# Fitting a helical minibinder to an NAD kinase

A phenylalanine, flanked by a methionine and a proline, marks an oily loop on the inorganic polyphosphate/ATP-NAD kinase from Gammaproteobacteria. This enzyme was the target for a 92-residue minibinder. Every structure and outcome here was computed, and none comes from a binding measurement.

Target sequence: MEERFLLEAQIEQNGEIIAKGNAINEAVIHPAKIAHMIDFHVYINDKFAFSQRSDGLIVSTPTGSTAYSLSAGGPILTPNLNAIALVPMFPHTLSSRPLVIDGDSKISIRFAEHNTSQLEVGCDSQIALDFSPDDVVHIEKANINYVCYT

Starting binder: NDVPLFRERLRYAQDQARNPNANLGVLIIRLRVLIKYARRAMADADLSTDAGRQEYRELKVILKQLKDLRRRVKRMKRRQDREQGGGGSSNQ

Predicted structure:
């Protein structure tokens, strides 16, 4: 019996958390309806990390690293590794690569003002947290674990 | 309506599936999201009008094509993983 961490995604609007969700495998940030690419800025522990113009961003746990992260060319993260993978989704990415960060990192994502589409965070493709480009997405290790029976 | 954009994204995904340098894992996730979009657009179509009913019918065809492509790309990805990983445990 093993414990594995989850991600918690939160939507901040006007300084208040208005929604939350947990993901065992991944949180995926993308437009809620079909739209052109989105521009967003990723911050790790309140420091700017990178900007991207793409279809979205995959934020993966070690549990999720053997699913879509592996498919995306990301590293396999052993279940006991305290790490999070960031995998951009985009049509052209010769210079963009999966980024692995410390599992205790706090990720925040802000969106450029020209984005007009409603956005969402998909937690394991089951829970959708709807938000607008004026909101901030926060992703970090959740305070709960799940139990994996071996 | 959004049908032209759905056709463009389907064509792009089809082209990526044929591209040997494409990242199949990212493509699978992108297809999952496109399928969600198509289902939402079908749910939102105004079936009280001829234009809305036509949009719904076109989206239904596109949805089937997206699902078929995702199934195909998942098969391709599993084959690629076996060849690169060497030693899958599923024997027949």
């Amino acid at each position: 019996m093993e414990e594995r961490f989850l991600l918690e995604a939160q939507i901040e609007q006007n300084g208040e958390i208005i929604a939350k969700g947990n993901a065992i495998n991944e949180a995926v940030i993308h437009p809620a309806k079909i739209a052109h690419m989105i521009d967003f800025h990723v911050y790790i522990n309140d420091k700017f990390a990178f900007s991207q113009r793409s279809d979205g961003l995959i934020v993966s746990t070690p549990t999720g690293s053997t699913a879509y992260s592996l498919s995306a060319g990301g590293p396999i993260l052993t279940p006991n590794l305290n790490a999070i993978a960031l995998v951009p989704m985009f049509p052209h990415t010769l210079s963009s690569r999966p980024l692995v960060i410390d599992g205790d990192s706090k990720i925040s994502i802000r969106f450029a003002e020209h984005n007009t589409s409603q956005l969402e965070v998909g937690c394991d493709s089951q829970i959708a947290l709807d938000f607008s480009p004026d909101d901030v997405v926060h992703i970090e290790k959740a305070n709960i674990n799940y139990v994996c029976y071996t | 309506n959004d049908v032209p954009l759905f056709r463009e994204r389907l064509r792009y995904a089809q082209d990526q599936a044929r591209n040997p340098n494409a990242n199949l894992g990212v493509l699978i996730i992108r297809l999952r999201v496109l399928i969600k979009y198509a289902r939402r657009a079908m749910a939102d179509a105004d079936l009280s009008t001829d234009a809305g009913r036509q949009e719904y019918r076109e989206l239904k065809v596109i949805l089937k094509q997206l699902k078929d492509l995702r199934r195909r790309v998942k098969r391709m990805k599993r084959r690629q993983d076996r060849e690169q990983g060497g030693g899958g445990s599923s024997n027949q």

The starting binder, the first lead, met the target through helices 1 and 2. A script chose the substitutions, always building on the current lead.

## 1. L5->W + F6->E

Versus the starting design, L5->W + F6->E was probably a far weaker binder. In helix 1, both original residues had rested against target I34, and L5 also touched A35. The variant could not be placed reliably. Extra bulk or a charge may have spoiled this small nonpolar contact.

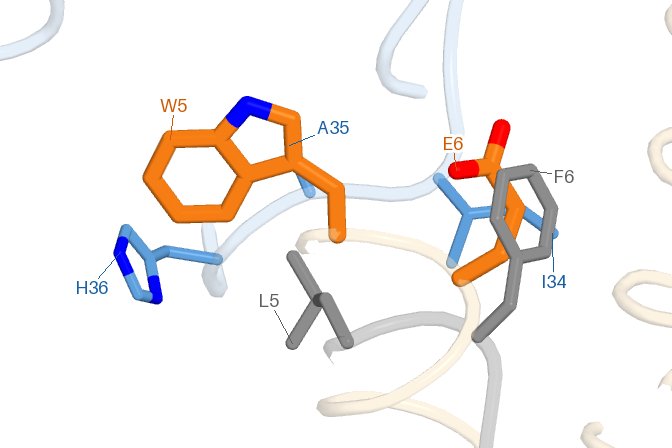
L5->W + F6->E near target I34, A35 and H36, with old side chains gray, new ones orange and target residues blue. The close-ups each come from a single predicted structure, whose polar contacts are dashed; a bond that most other predictions lack is treated as absent in the text.

## 2. R30->M

The R30->M variant's affinity was estimated to be far higher than the current lead's. In helix 2, arginine had formed a salt bridge with target D55; methionine instead lay against target M89 and F90. The binder shifted, and its R9 took over D55. A flexible, nonpolar side chain apparently suited the oily loop, while the aspartate kept a partner. This became the lead.

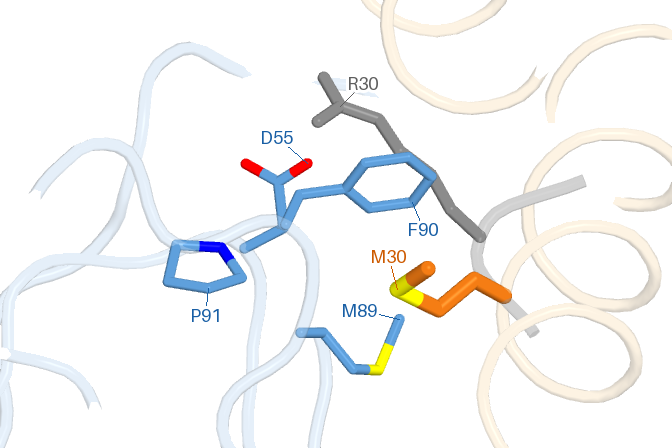
R30->M with target D55, M89, F90 and P91.

## 3. V26->L + Y37->F

Relative to the current lead, V26->L + Y37->F seemed to strongly disfavor complex formation. Binder V26 had grazed target I58, T66 and V87, while Y37 had covered P31 through I34 and hydrogen-bonded to H30 and the P31 backbone. No dependable pose emerged. Crowding by leucine or loss of the tyrosine hydroxyl could have contributed.

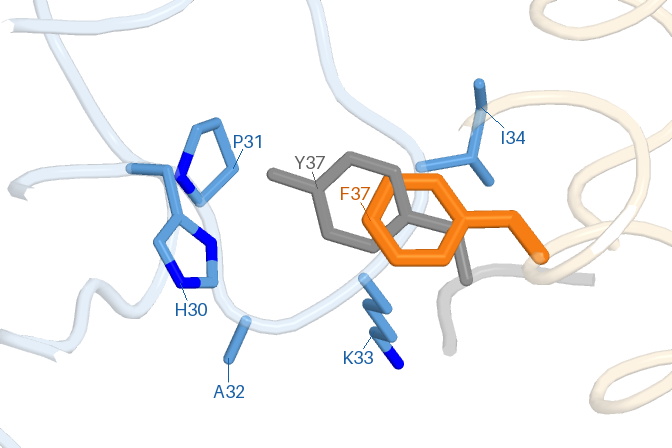
Y37->F beside target H30 through I34.

## 4. R9->H + Y12->E + L24->D + K36->P

The R9->H + Y12->E + L24->D + K36->P design probably bound far more weakly than the lead, and its placement was uncertain. It gave up the side chains that paired with target D55 (R9), touched F90 (Y12) and paired with E120 (K36); L24 had no lasting contact. Proline may also have disrupted helix 2.

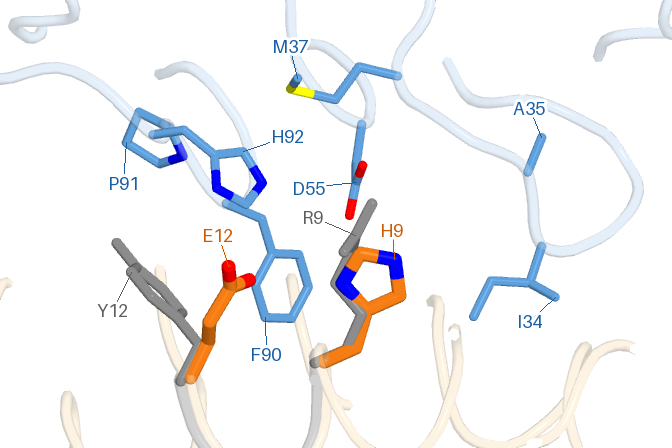
R9->H + Y12->E laid onto the earlier pose, near target D55, F90 and P91.

## 5. G25->A + K36->L

With G25->A + K36->L, estimated affinity rose above the lead's. Binder G25 had only brushed target T66, whereas alanine reached Y68. Leucine surrendered the salt bridge to target E120 and made only glancing contact. Binder R9 and Y12 also gained contact with target P91. Both new residues favor helices, which may have helped, though neither was tested alone. Both were carried forward.

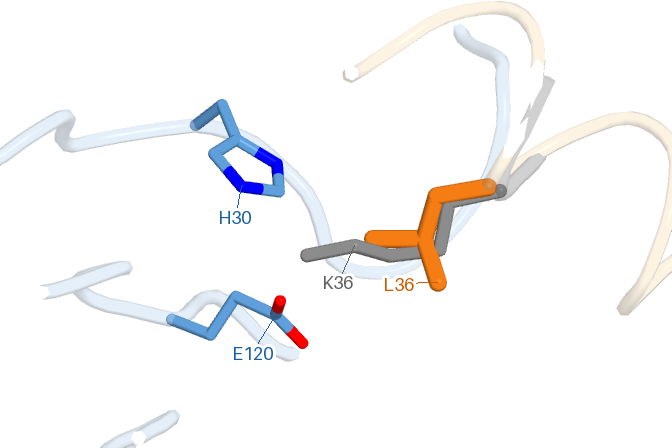
K36->L with target H30 and E120.

## 6. E8->G + Q16->W + Y37->H + K77->R

In the model, E8->G + Q16->W + Y37->H + K77->R disfavored binding relative to the lead. Glycine lost E8's hydrogen bond to target H92. Histidine kept the bond to the target's P31 backbone but lost the one to H30. Tryptophan added T93 to Q16's contact with target L94, and R77 in helix 3 skimmed A67 and S71. These gains apparently did not cover the losses.

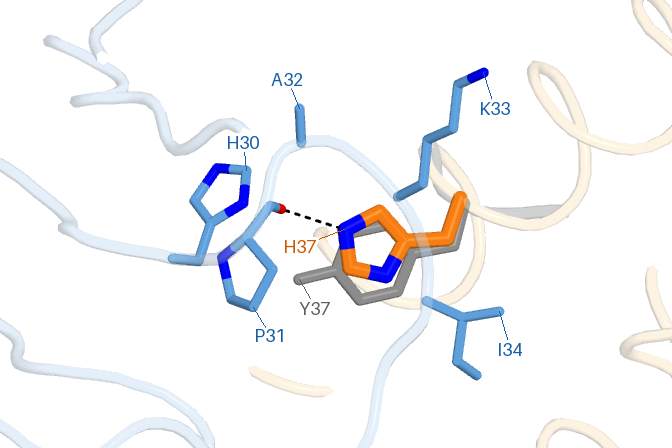
Y37->H beside target H30 through I34.

## 7. A25->I + V26->Q + M30->L + R40->A

The A25->I + V26->Q + M30->L + R40->A variant was probably a much weaker binder than the lead, with no trustworthy pose. Binder A25, V26 and M30 had touched target Y68, I58 and M89, respectively. R40 had bonded to the target's A32 backbone and paired with E120. Reshaping the nonpolar face of helix 2 while removing that anchor may have been too much.

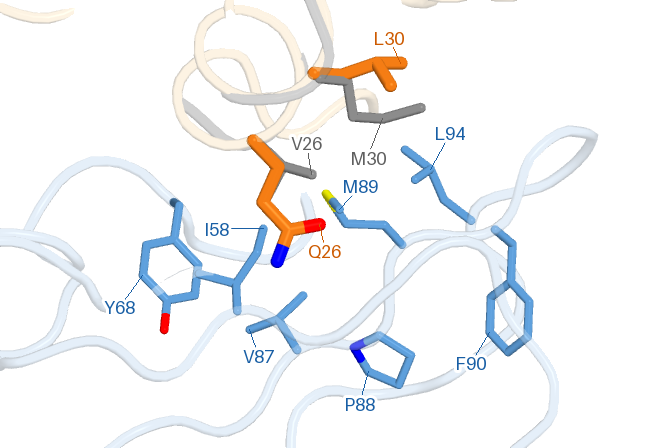
V26->Q + M30->L laid onto the earlier pose, near target I58, V87 and M89.

## 8. R11->Q + L36->K

For R11->Q + L36->K, estimated affinity fell far below the lead's. Neither residue at position 11 held a target contact, while lysine restored the salt bridge to target E120 and hydrogen-bonded to H30. However, the binder shifted: R9 and Y12 left target P91, and Q16 left L94. That rearrangement may have outweighed the local gain.

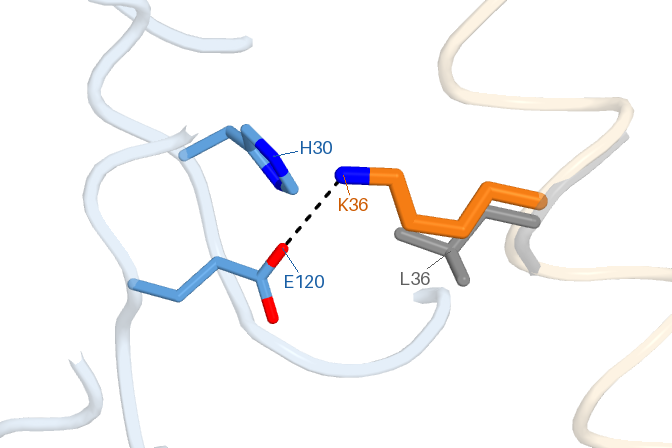
L36->K with target H30 and E120.

## 9. Q80->E

Q80->E seemed to leave complex formation about as favorable as in the lead. Neither side chain at this helix 3 position engaged the target steadily, which may explain the tolerance, although binder R9 lost touch with target P91. The substitution was not kept.

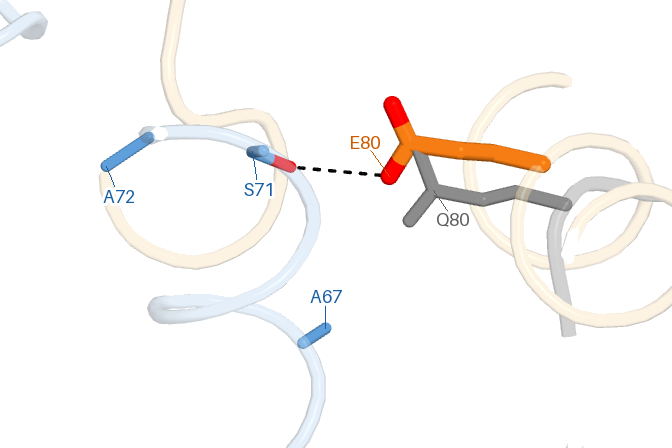
Q80->E with target A67, S71 and A72.

## 10. Y12->M + L36->K + Y37->L + K64->Q

Versus the current lead, Y12->M + L36->K + Y37->L + K64->Q was probably the stronger binder. Methionine kept contact with target P91 and H92 but let go of T93. Lysine again engaged target H30 and E120. Leucine lacked tyrosine's hydrogen bonds and touched only target A32 and K33, while position 64 stayed off the interface.

Binder Q16 and N23 gained hydrogen bonds to the backbone of target H92 and L94, respectively. A closer fit to that loop may explain the gain, and the contrast with design 8 suggests that K36's value depended on its company. All four substitutions entered the lead.

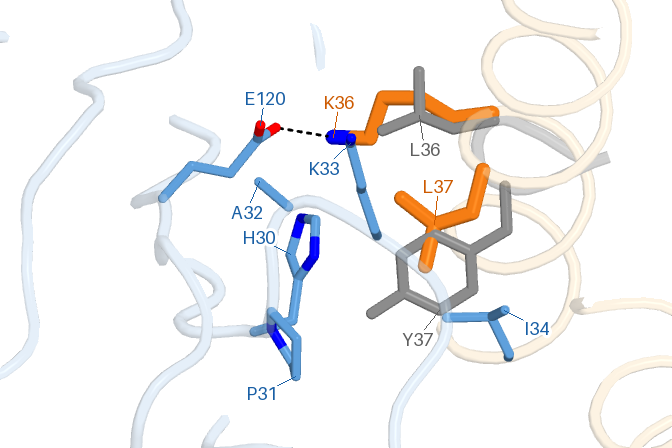
Y37->L + L36->K with target H30 through I34 and E120.

## 11. Q16->M + R40->P

The Q16->M + R40->P variant's affinity was estimated to be far below the lead's. Binder Q16 had hydrogen-bonded to the backbone of target H92 and L94; methionine could not, and merely grazed F90. Proline lost R40's hold on target A32 and E120 and may have distorted helix 2. The pose moved, plausibly because polar anchors went from both ends of the site.

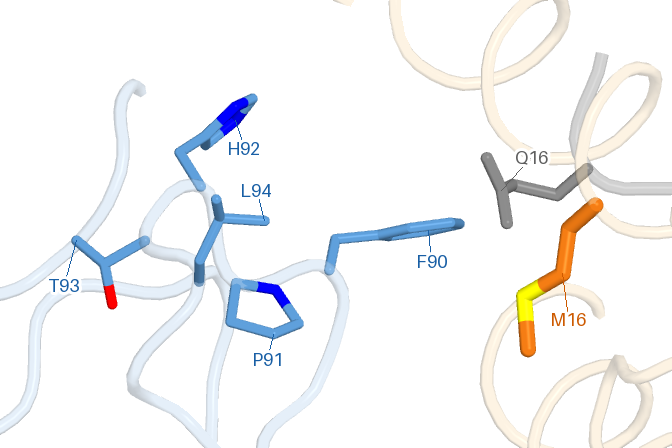
Q16->M beside target F90 through L94.

## 12. R9->Y + A25->T + R32->N + L37->M

Against the lead, R9->Y + A25->T + R32->N + L37->M seemed to disfavor binding strongly. Tyrosine replaced the salt bridge to target D55 with a hydrogen bond, and asparagine abandoned R32's links to target E26 and S125. Threonine touched target A67 and Y68 instead of S65 and T66, while methionine reached P31 and I34. Binder Q16 lost its backbone bonds too. Removing positive charge opposite acidic residues was a likely cost.

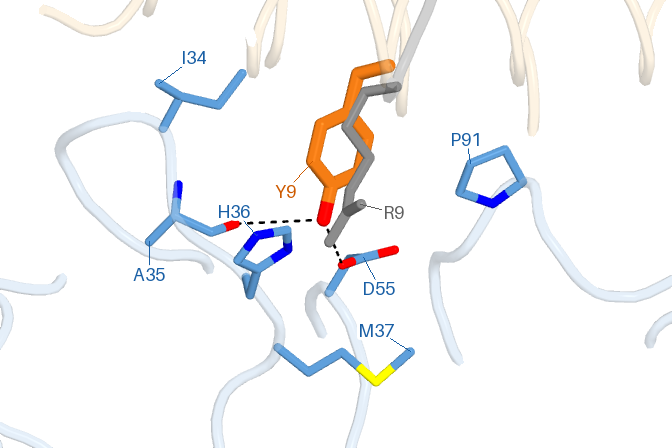
R9->Y near target I34, A35, D55 and P91.

## 13. L5->T + Q16->H + N23->W + L27->F

The L5->T + Q16->H + N23->W + L27->F design probably bound far more weakly than the lead and could not be positioned with confidence. Binder L5 had touched target I34 and A35, while Q16, N23 and L27 all met target L94. Larger rings may have crowded that shared spot.

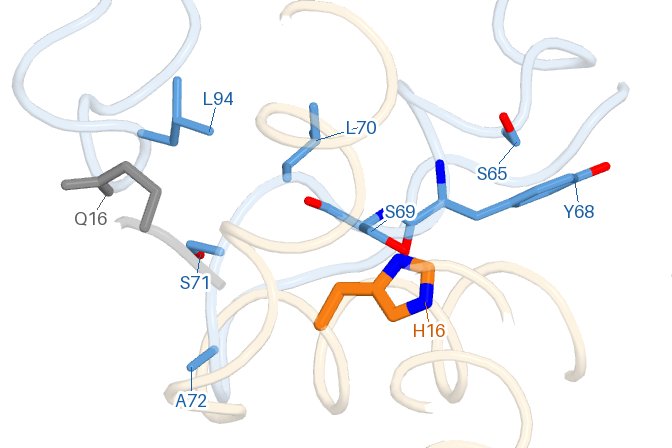
Q16->H laid onto the earlier pose, near target S69 and L94.

## 14. L5->N

With L5->N, estimated affinity was lower than the lead's. Asparagine still touched target I34 and A35, but a polar amide is presumably a poorer match for them than leucine. Farther along helix 1, Q16 also lost its hydrogen bonds to the target backbone.

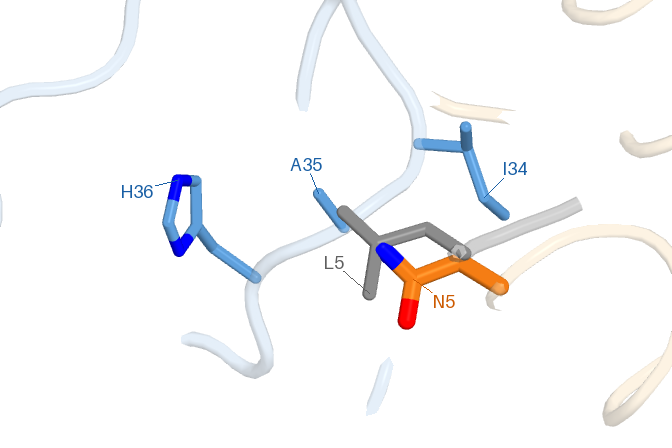
L5->N with target I34, A35 and H36.

## 15. N23->Q

N23->Q seemed to leave complex formation essentially unaffected. In the loop before helix 2, glutamine traded a hydrogen bond to the backbone of target S69 for one to S96, and touched L94 and S95. The main-chain bond to target L94 survived, perhaps explaining the tie. The lead stayed unchanged.

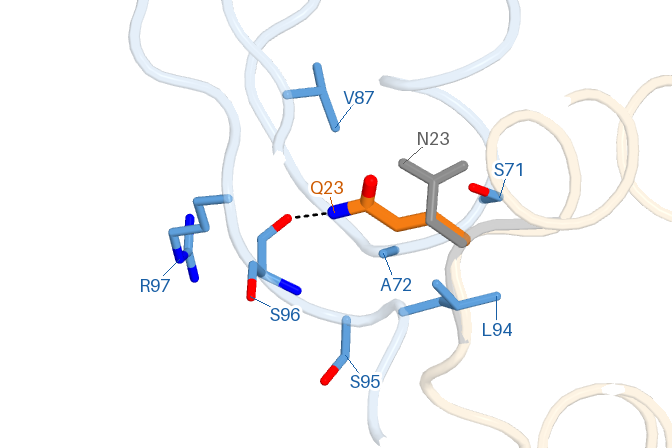
N23->Q near target L94, S95 and S96.

## The final design

Design 10 was the best overall, predicted to bind far better than the start and with a confidently modelled interface. It carried Y12->M + G25->A + R30->M + Y37->L + K64->Q, with K36 restored.

Final binder: NDVPLFRERLRMAQDQARNPNANLAVLIIMLRVLIKLARRAMADADLSTDAGRQEYRELKVILQQLKDLRRRVKRMKRRQDREQGGGGSSNQ

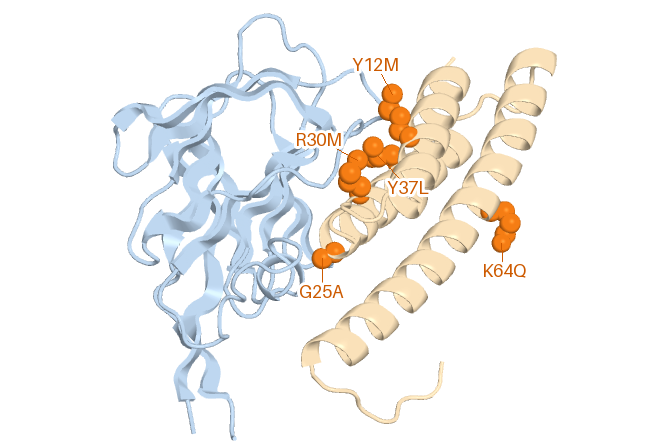
The final complex, with the target pale blue, the binder pale orange and side chains that differ from the start as orange spheres.

## What this target wants

The predictions favor nonpolar side chains against the target's oily patches. Single substitutions give the clearest evidence: methionine over arginine at binder position 30, facing target M89, P91 and L94, and leucine over asparagine at position 5, facing I34 and A35. The favored design also placed F6 against target I34, M12 against P91, L27 against L94, and compact A25 and V26 beside T66 and I58.

Around these, the models favor positive charges opposite the target's acids: binder R9 for D55, R32 for E26, and K36 and R40 for E120, although K36's benefit depended on context. They also favor amides that can bond to the target's backbone, with glutamine at binder position 16 and asparagine or glutamine at 23.

The predictions argue against prolines in helix 2, large rings around target L94, polar replacements facing I34, and stripping away the arginine anchors. Most of those warnings come from combined substitutions, so the blame on any one residue remains an inference.